The target is a bacterial helix-turn-helix domain-containing protein, or possibly a single domain of it. Its binding site is a hydrophobic patch built from strands and a nearby loop, with charged residues around the rim. The binder is a helical minibinder of 77 residues.

Target sequence: MQTQRDPDYYDRLIDEKEAASYLCYSVRALQNWRVRGGGPLFIKVSGRSVRYTRRDLQQWIADKRVANTGAALS

Starting binder sequence: MSEAQRRNIRLFLRIINTFLRRAGGLLSRRTLREIERARASLRRQLAASNAAFSERAVERAIKTFLRLSDAHQRALA

Computed backbone of the complex, before any changes:
């Protein structure tokens, strides 16, 4: 499926609820990753308010796939 | 300024630049100036010494951009 309807789909900021839905993870999983590290890039707005982009989420997924492939081959 | 704060500012600058590249020609002159001012503020904070760094200025610039970009996105719906 193409993103022709929304050219900013991958680059616009989304909240953590939408990011969790996009990744098929819970909001709690994203919160835990923000504390321990290893999760997708996030941008802090204020206090506990964070945002993501789908481009960064996609990059994080891609990085995990490459790391898993390398580990499996080692 | 912490490495996490520096990374946060760099990420917002990337997002603002991408937004301006795609939507800048569709914005009113006033909206464009406000976003450019927010971008300039973030650039100044990224270059600031620790003594000159203002977390409040960063937060203000980010919130200004979010408000204006959200308004633009809603207008496209």
């Amino acid at each position: 499926m193409q993103t022709q309807r929304d050219p900013d789909y991958y680059d616009r900021l989304i909240d953590e609820k939408e990011a969790a839905s996009y990744l098929c993870y819970s909001v709690r999983a994203l919160q835990n990753w923000r504390v321990r590290g290893g999760g997708p890039l996030f941008i802090k707005v204020s206090g506990r308010s964070v945002r993501y982009t789908r481009r960064d989420l996609q990059q994080w997924i891609a990085d995990k796939r490459v790391a898993n492939t390398g580990a499996a081959l080692s | 300024m912490s490495e996490a704060q520096r990374r946060n500012i760099r990420l917002f600058l990337r997002i603002i630049n991408t937004f301006l590249r795609r939507a800048g020609g569709l914005l009113s002159r006033r909206t464009l100036r406000e976003i450019e001012r927010a971008r300039a503020s973030l650039r100044r904070q990224l270059a600031a010494s620790n003594a000159a760094f203002s977390e409040r200025a960063v937060e203000r610039a980010i919130k200004t951009f979010l408000r204006l970009s959200d308004a633009h996105q809603r207008a496209l719906a």

The target's Leu13, Ile43 and Val45 form the patch, and its Asp8, Asp11 and Asp56 lie on the rim. The binder covers this surface with its first and third helices. Each mutant below is made from the working design, meaning the best one so far, and compared with it. All structures and outcomes come from computation, not from experiment.

The binder with L11V should bind far less avidly than the starting design. Leu11, on the binder's first helix, rests against the target's Ile43, but with valine the complex cannot be modelled reliably. The shorter side chain may fit poorly in this background, though no contacts are available to confirm it. Leucine stays.

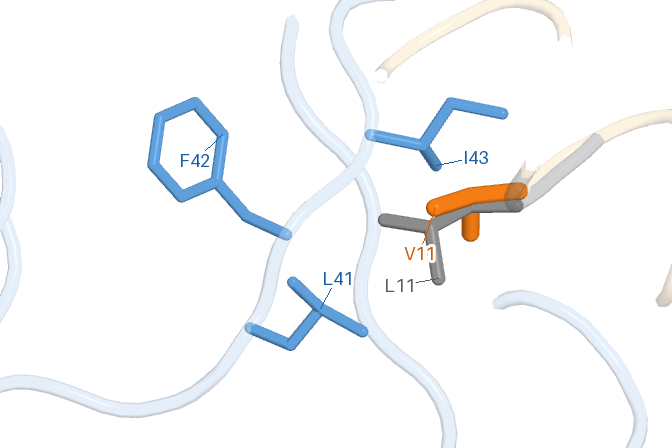
L11V is shown near Leu41, Phe42 and Ile43, with the old side chain in gray, the new one in orange and these target residues in blue. Only one of the repeated predictions is pictured each time, with dashes for its possible hydrogen bonds; the text goes by what most predictions agree on, which may be fewer bonds.

Q73Y, on the third helix, is predicted to help binding. Gln73 only grazes the target's Asp6, Asp8 and Arg12, whereas tyrosine lies against Asp8 and Arg12 and hydrogen bonds to Asp8. A broad ring with a polar tip seems well suited to this charged loop. Q73Y joins the working design.

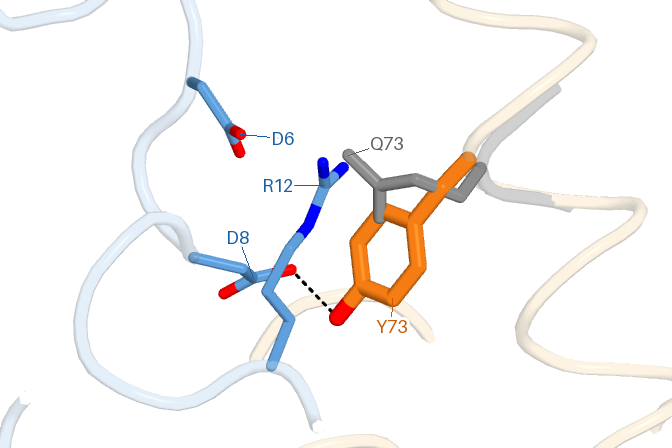
Q73Y is shown with the target's Asp6, Asp8 and Arg12.

The Y73K mutant is expected to engage the target far less strongly than the working design. Tyrosine's ring and hydroxyl are gone, and no dependable binding arrangement emerges. Lysine might look like a natural partner for the target's Asp8, but it has no flat face for packing and could be repelled by Arg12. Tyrosine is kept.

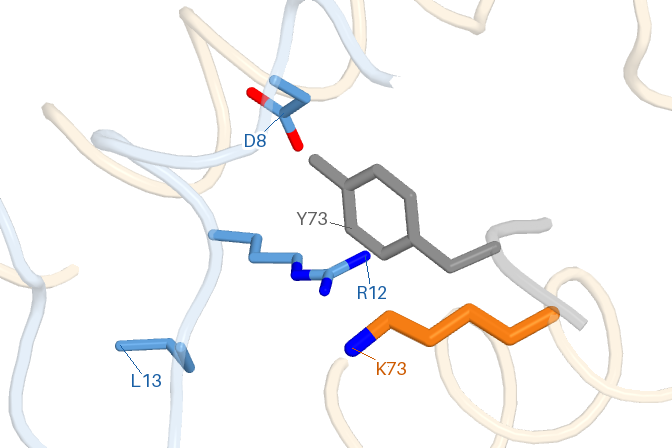
Y73K is shown with the target's Asp8, Arg12 and Leu13.

With A23Q, predicted affinity is about unchanged. Ala23, on the first helix, has no consistent contact with the target, while glutamine reaches Asp8 with a hydrogen bond. Elsewhere, the binder's Ile15 loses touch with the target's Ile43, and its Thr18 with Asp11. Gain and losses may cancel, and alanine remains.

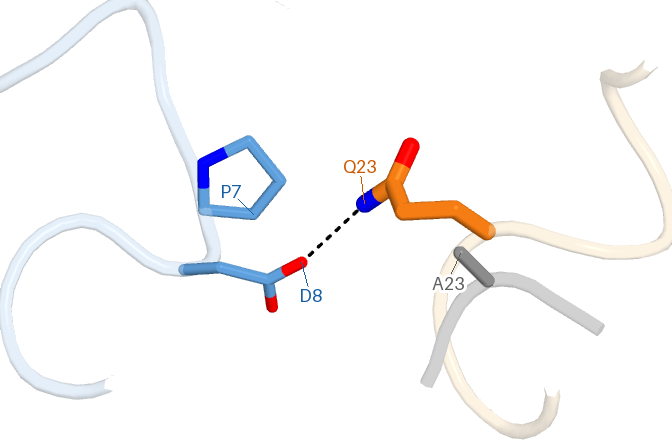
A23Q is shown beside the target's Pro7 and Asp8.

The binder with R22N should bind about as avidly as the working design. Arg22, on the first helix, forms salt bridges with the target's Asp8 and Asp11 and a hydrogen bond to the Pro7 backbone, but it also sits near the positive Arg55. Asparagine simply touches and hydrogen bonds to Asp8. Relief from repulsion may offset the lost attractions. Arginine is retained.

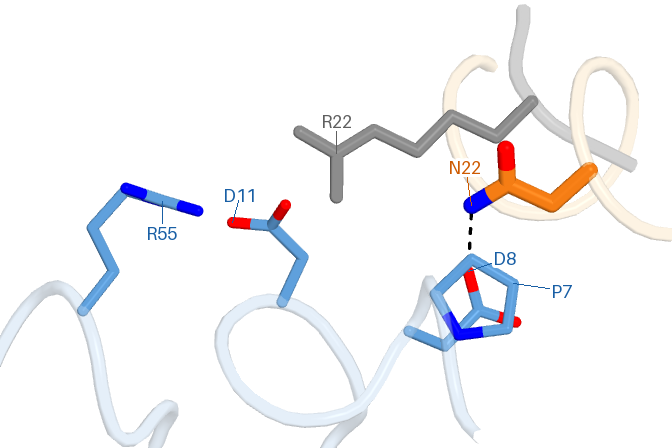
R22N is shown among the target's Pro7, Asp8, Asp11 and Arg55.

N8S is computed to hurt binding severely. The binder's Asn8, early in the first helix, nestles against the target's Ile43 and Lys44 and hydrogen bonds to the Lys44 backbone. With serine, the binder's placement becomes uncertain. Serine can form hydrogen bonds too, but is probably too short to reach this strand, so Asn8 stays.

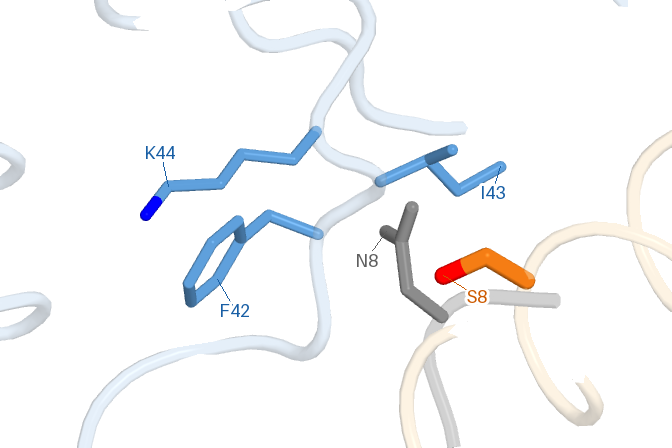
N8S is shown with the target's Phe42, Ile43 and Lys44.

The F12Y mutant is predicted to engage the target much less strongly. Phe12, on the first helix, leans on the target's Ile43, and the tyrosine version yields no trustworthy complex. The only addition is a hydroxyl, which suggests that there is little room to spare here. The substitution is dropped.

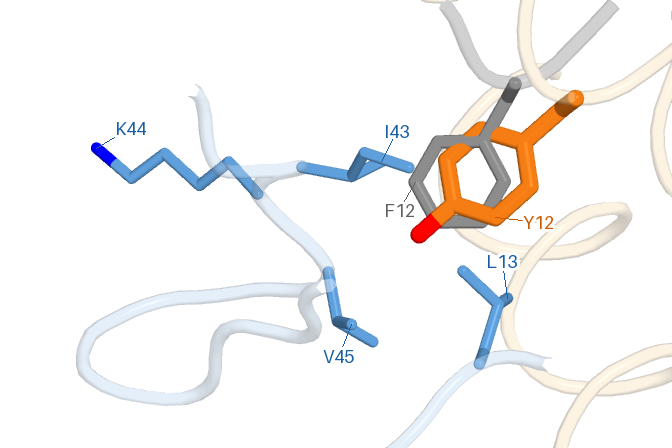
F12Y is shown with the target's Leu13, Ile43, Lys44 and Val45.

Computed affinity falls steeply with R14H. Arg14 extends from the first helix to form a salt bridge with the target's Asp56. Histidine is shorter and mostly uncharged at neutral pH, so it probably cannot sustain that pairing, although the mutant's position on the target is too uncertain to tell. Arginine stays.

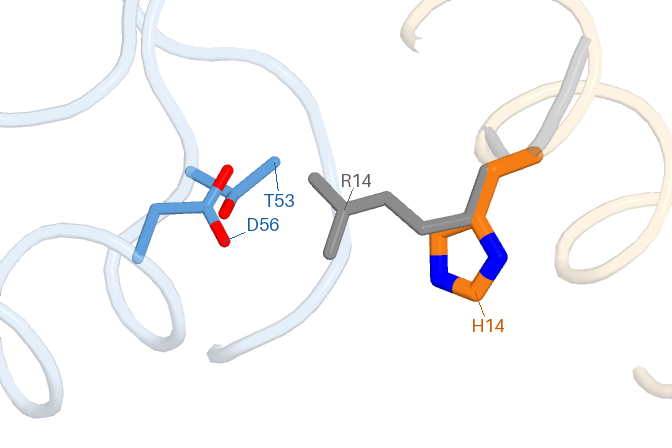
R14H is shown near the target's Thr53 and Asp56, with the mutant laid onto the earlier design's pose.

The binder with L66Y should bind far less avidly. Leu66, on the third helix, sits against the target's Leu13 and Val45, in the hydrophobic heart of the site. Tyrosine leaves no convincing bound structure, plausibly because its rigid, polar-tipped ring cannot fit where leucine does. Leucine is kept.

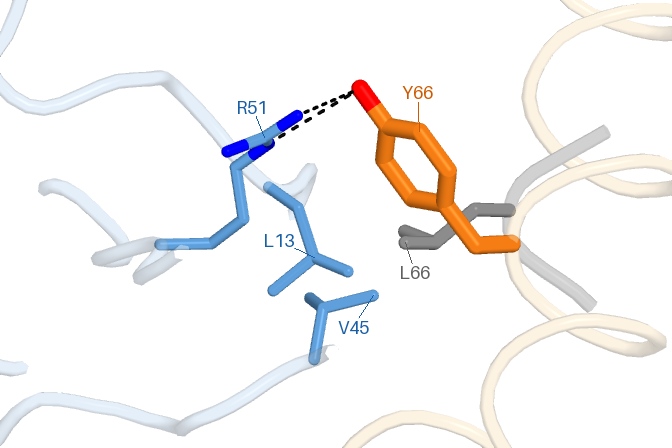
L66Y is shown with the target's Leu13, Val45 and Arg51.

N8Q is predicted to hurt binding. Glutamine preserves the hydrogen bond to the target's Lys44 backbone, but gives up asparagine's packing against Ile43 and Lys44, and the binder shifts. Its Asp70 gains a salt bridge to the target's Arg51, while its Ile15 parts from Ile43, and its Thr18 and Arg22 lose their respective packing and salt bridge with Asp11. The extra methylene seems to preserve the bond at the cost of displacing the helix. Asparagine remains.

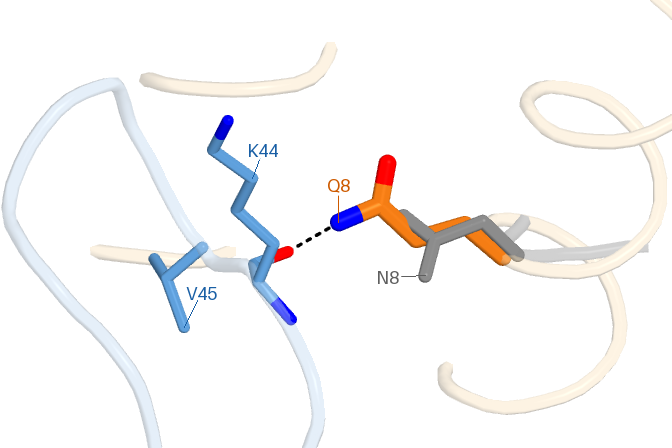
N8Q is shown near the target's Lys44 and Val45, with the old binder laid onto the new pose.

The I15V mutant is expected to engage the target more strongly than the working design. Ile15, midway along the first helix, touches the target's Leu13 and Ile43, while valine touches only Leu13. The contacts alone do not explain the gain, though a smaller side chain may let the helix settle more comfortably. I15V is carried forward alongside Q73Y.

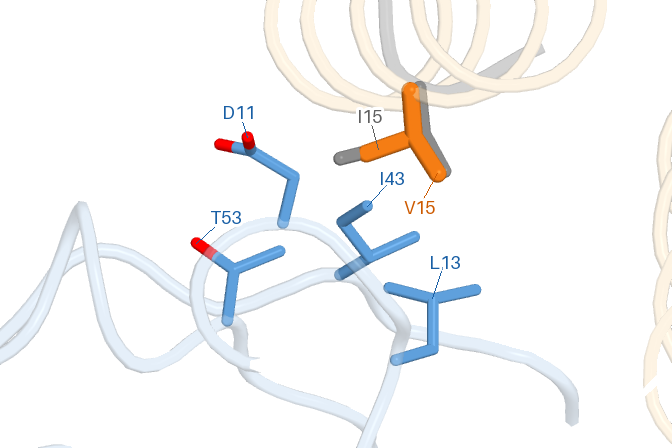
I15V is shown with the target's Asp11, Leu13, Ile43 and Thr53.

On this new background, F12Y brings a decline in predicted affinity. Tyrosine keeps phenylalanine's contacts with the target's Leu13 and Ile43, and adds both packing against Lys44 and a hydrogen bond to its backbone. Extra contacts need not make a better interface: crowding, or the cost of burying a hydroxyl, may outweigh them. The working design is unchanged.

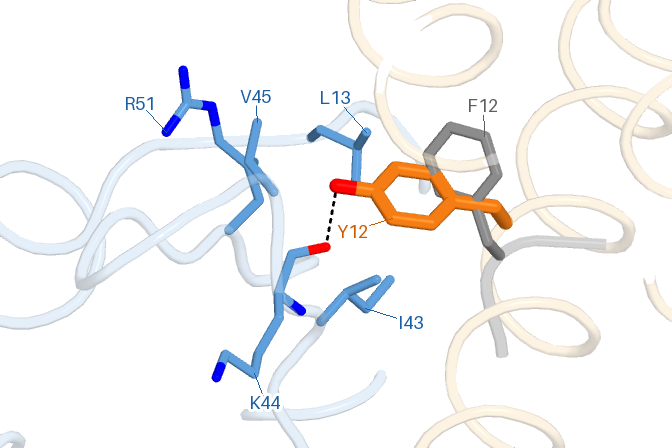
F12Y is shown with the target's Leu13, Ile43, Lys44, Val45 and Arg51.

The binder with L66G should bind far less avidly. Leu66 now meets the target's Leu13, Val45 and Arg51, and glycine holds on to none of them. Removing the side chain probably leaves a gap over the patch, and glycine may also loosen the third helix. Leucine stays.

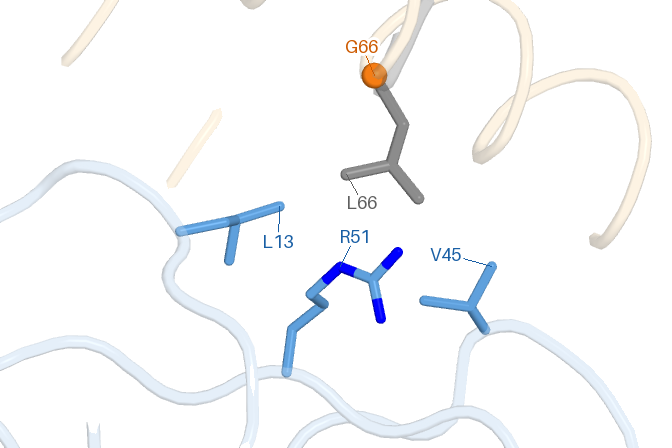
L66G is shown beside the target's Leu13, Val45 and Arg51.

T18I is computed to neither help nor hurt binding appreciably. On the first helix, threonine and isoleucine both rest against the target's Asp11, so the threonine hydroxyl appears dispensable. The binder's Leu66 loses its contact with the target's Leu13, at little apparent cost. Threonine is retained.

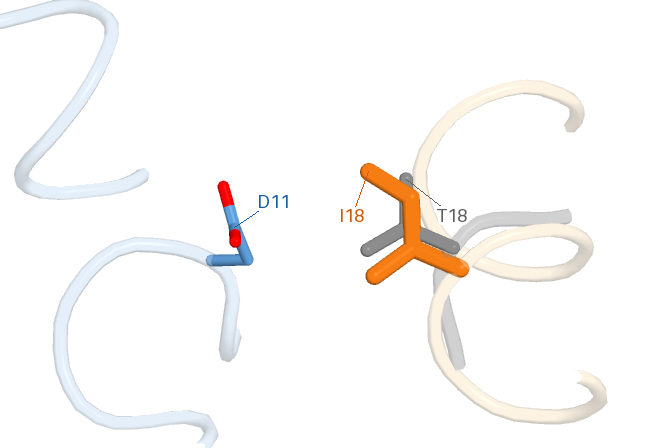
T18I is shown next to the target's Asp11.

The F12A mutant is predicted to engage the target more strongly. Phe12 lies against the target's Leu13 and Ile43, whereas alanine merely brushes Ile43. Meanwhile Ile62, on the binder's third helix, gains a contact with Ile43. Together with the tyrosine results, this suggests that a bulky ring here obstructs the packing of its neighbours. F12A enters the working design.

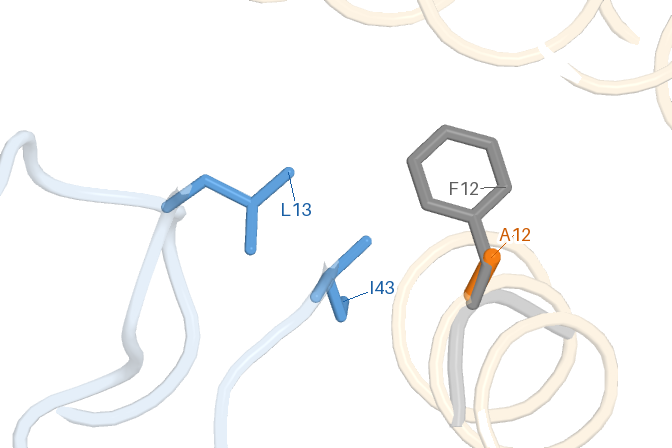
F12A is shown with the target's Leu13 and Ile43.

With L11T, expected affinity holds about level. Threonine keeps leucine's contacts with the target's Leu41 and Ile43, while the binder's Arg7 comes to touch Leu41 and its Val15 reaches Ile43. The similarly shaped valine fared much worse here, but in a different background, so the contrast cannot be credited to threonine's hydroxyl alone. Leucine remains.

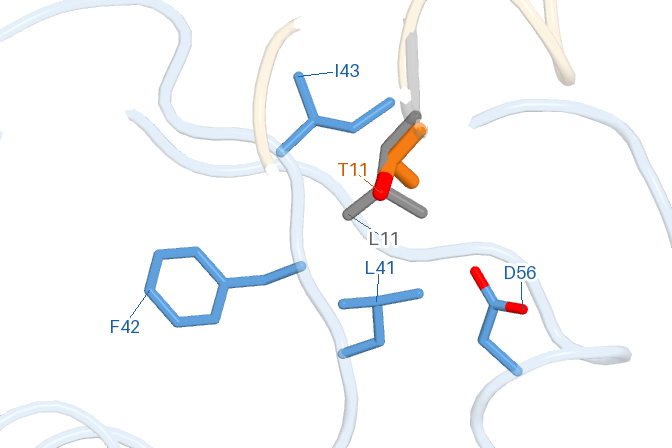
L11T is shown with the target's Leu41, Phe42, Ile43 and Asp56.

The binder with N8I should bind far less avidly than the working design. Isoleucine still meets the target's Ile43, but loses asparagine's contact with Lys44 and has no polar side-chain group to bond to that backbone. New packing between the binder's Arg22 and the target's Asp8 evidently does not compensate. Asparagine is kept.

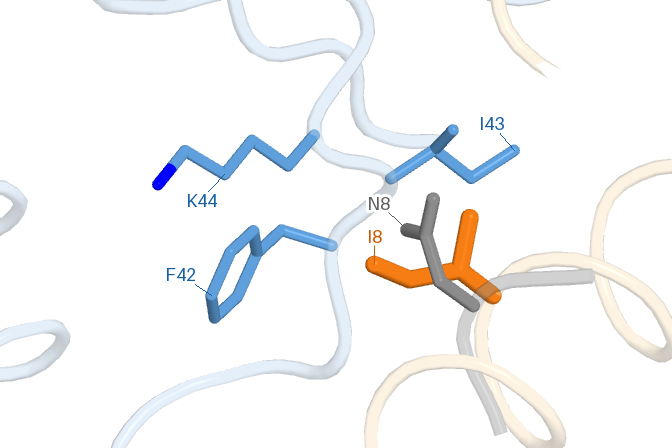
N8I is shown with the target's Phe42, Ile43 and Lys44.

The best design overall combines F12A, I15V and Q73Y. It is predicted to bind far better than the start, and its interface is modelled with confidence.

Final binder sequence: MSEAQRRNIRLALRVINTFLRRAGGLLSRRTLREIERARASLRRQLAASNAAFSERAVERAIKTFLRLSDAHYRALA

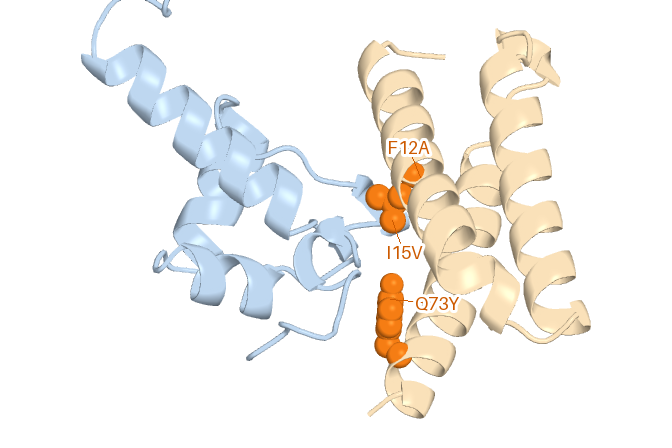
The whole final complex is shown with the target in pale blue, the binder in pale orange and the side chains changed by F12A, I15V and Q73Y as orange spheres.

Against this target, the predictions favor moderately sized aliphatic side chains over the hydrophobic patch. The binder's Leu66 covers the target's Leu13 and Val45, supported by Ile62, and neither tyrosine nor glycine can stand in for it. On the first helix, smaller residues do better at positions 12 and 15, where alanine and valine are preferred. Leucine is a safe choice at position 11, with threonine tolerated in the final background.

Around the patch, the predictions favor specific polar partners: the binder's Asn8 for the target's Lys44 backbone, Arg14 for Asp56, and Tyr73 for Asp8 and Arg12. Binder positions 18, 22 and 23 look more forgiving, at least for the substitutions tried. The things to avoid are aromatic bulk at position 12, lysine at 73, histidine at 14, and a shorter, longer or nonpolar replacement for Asn8.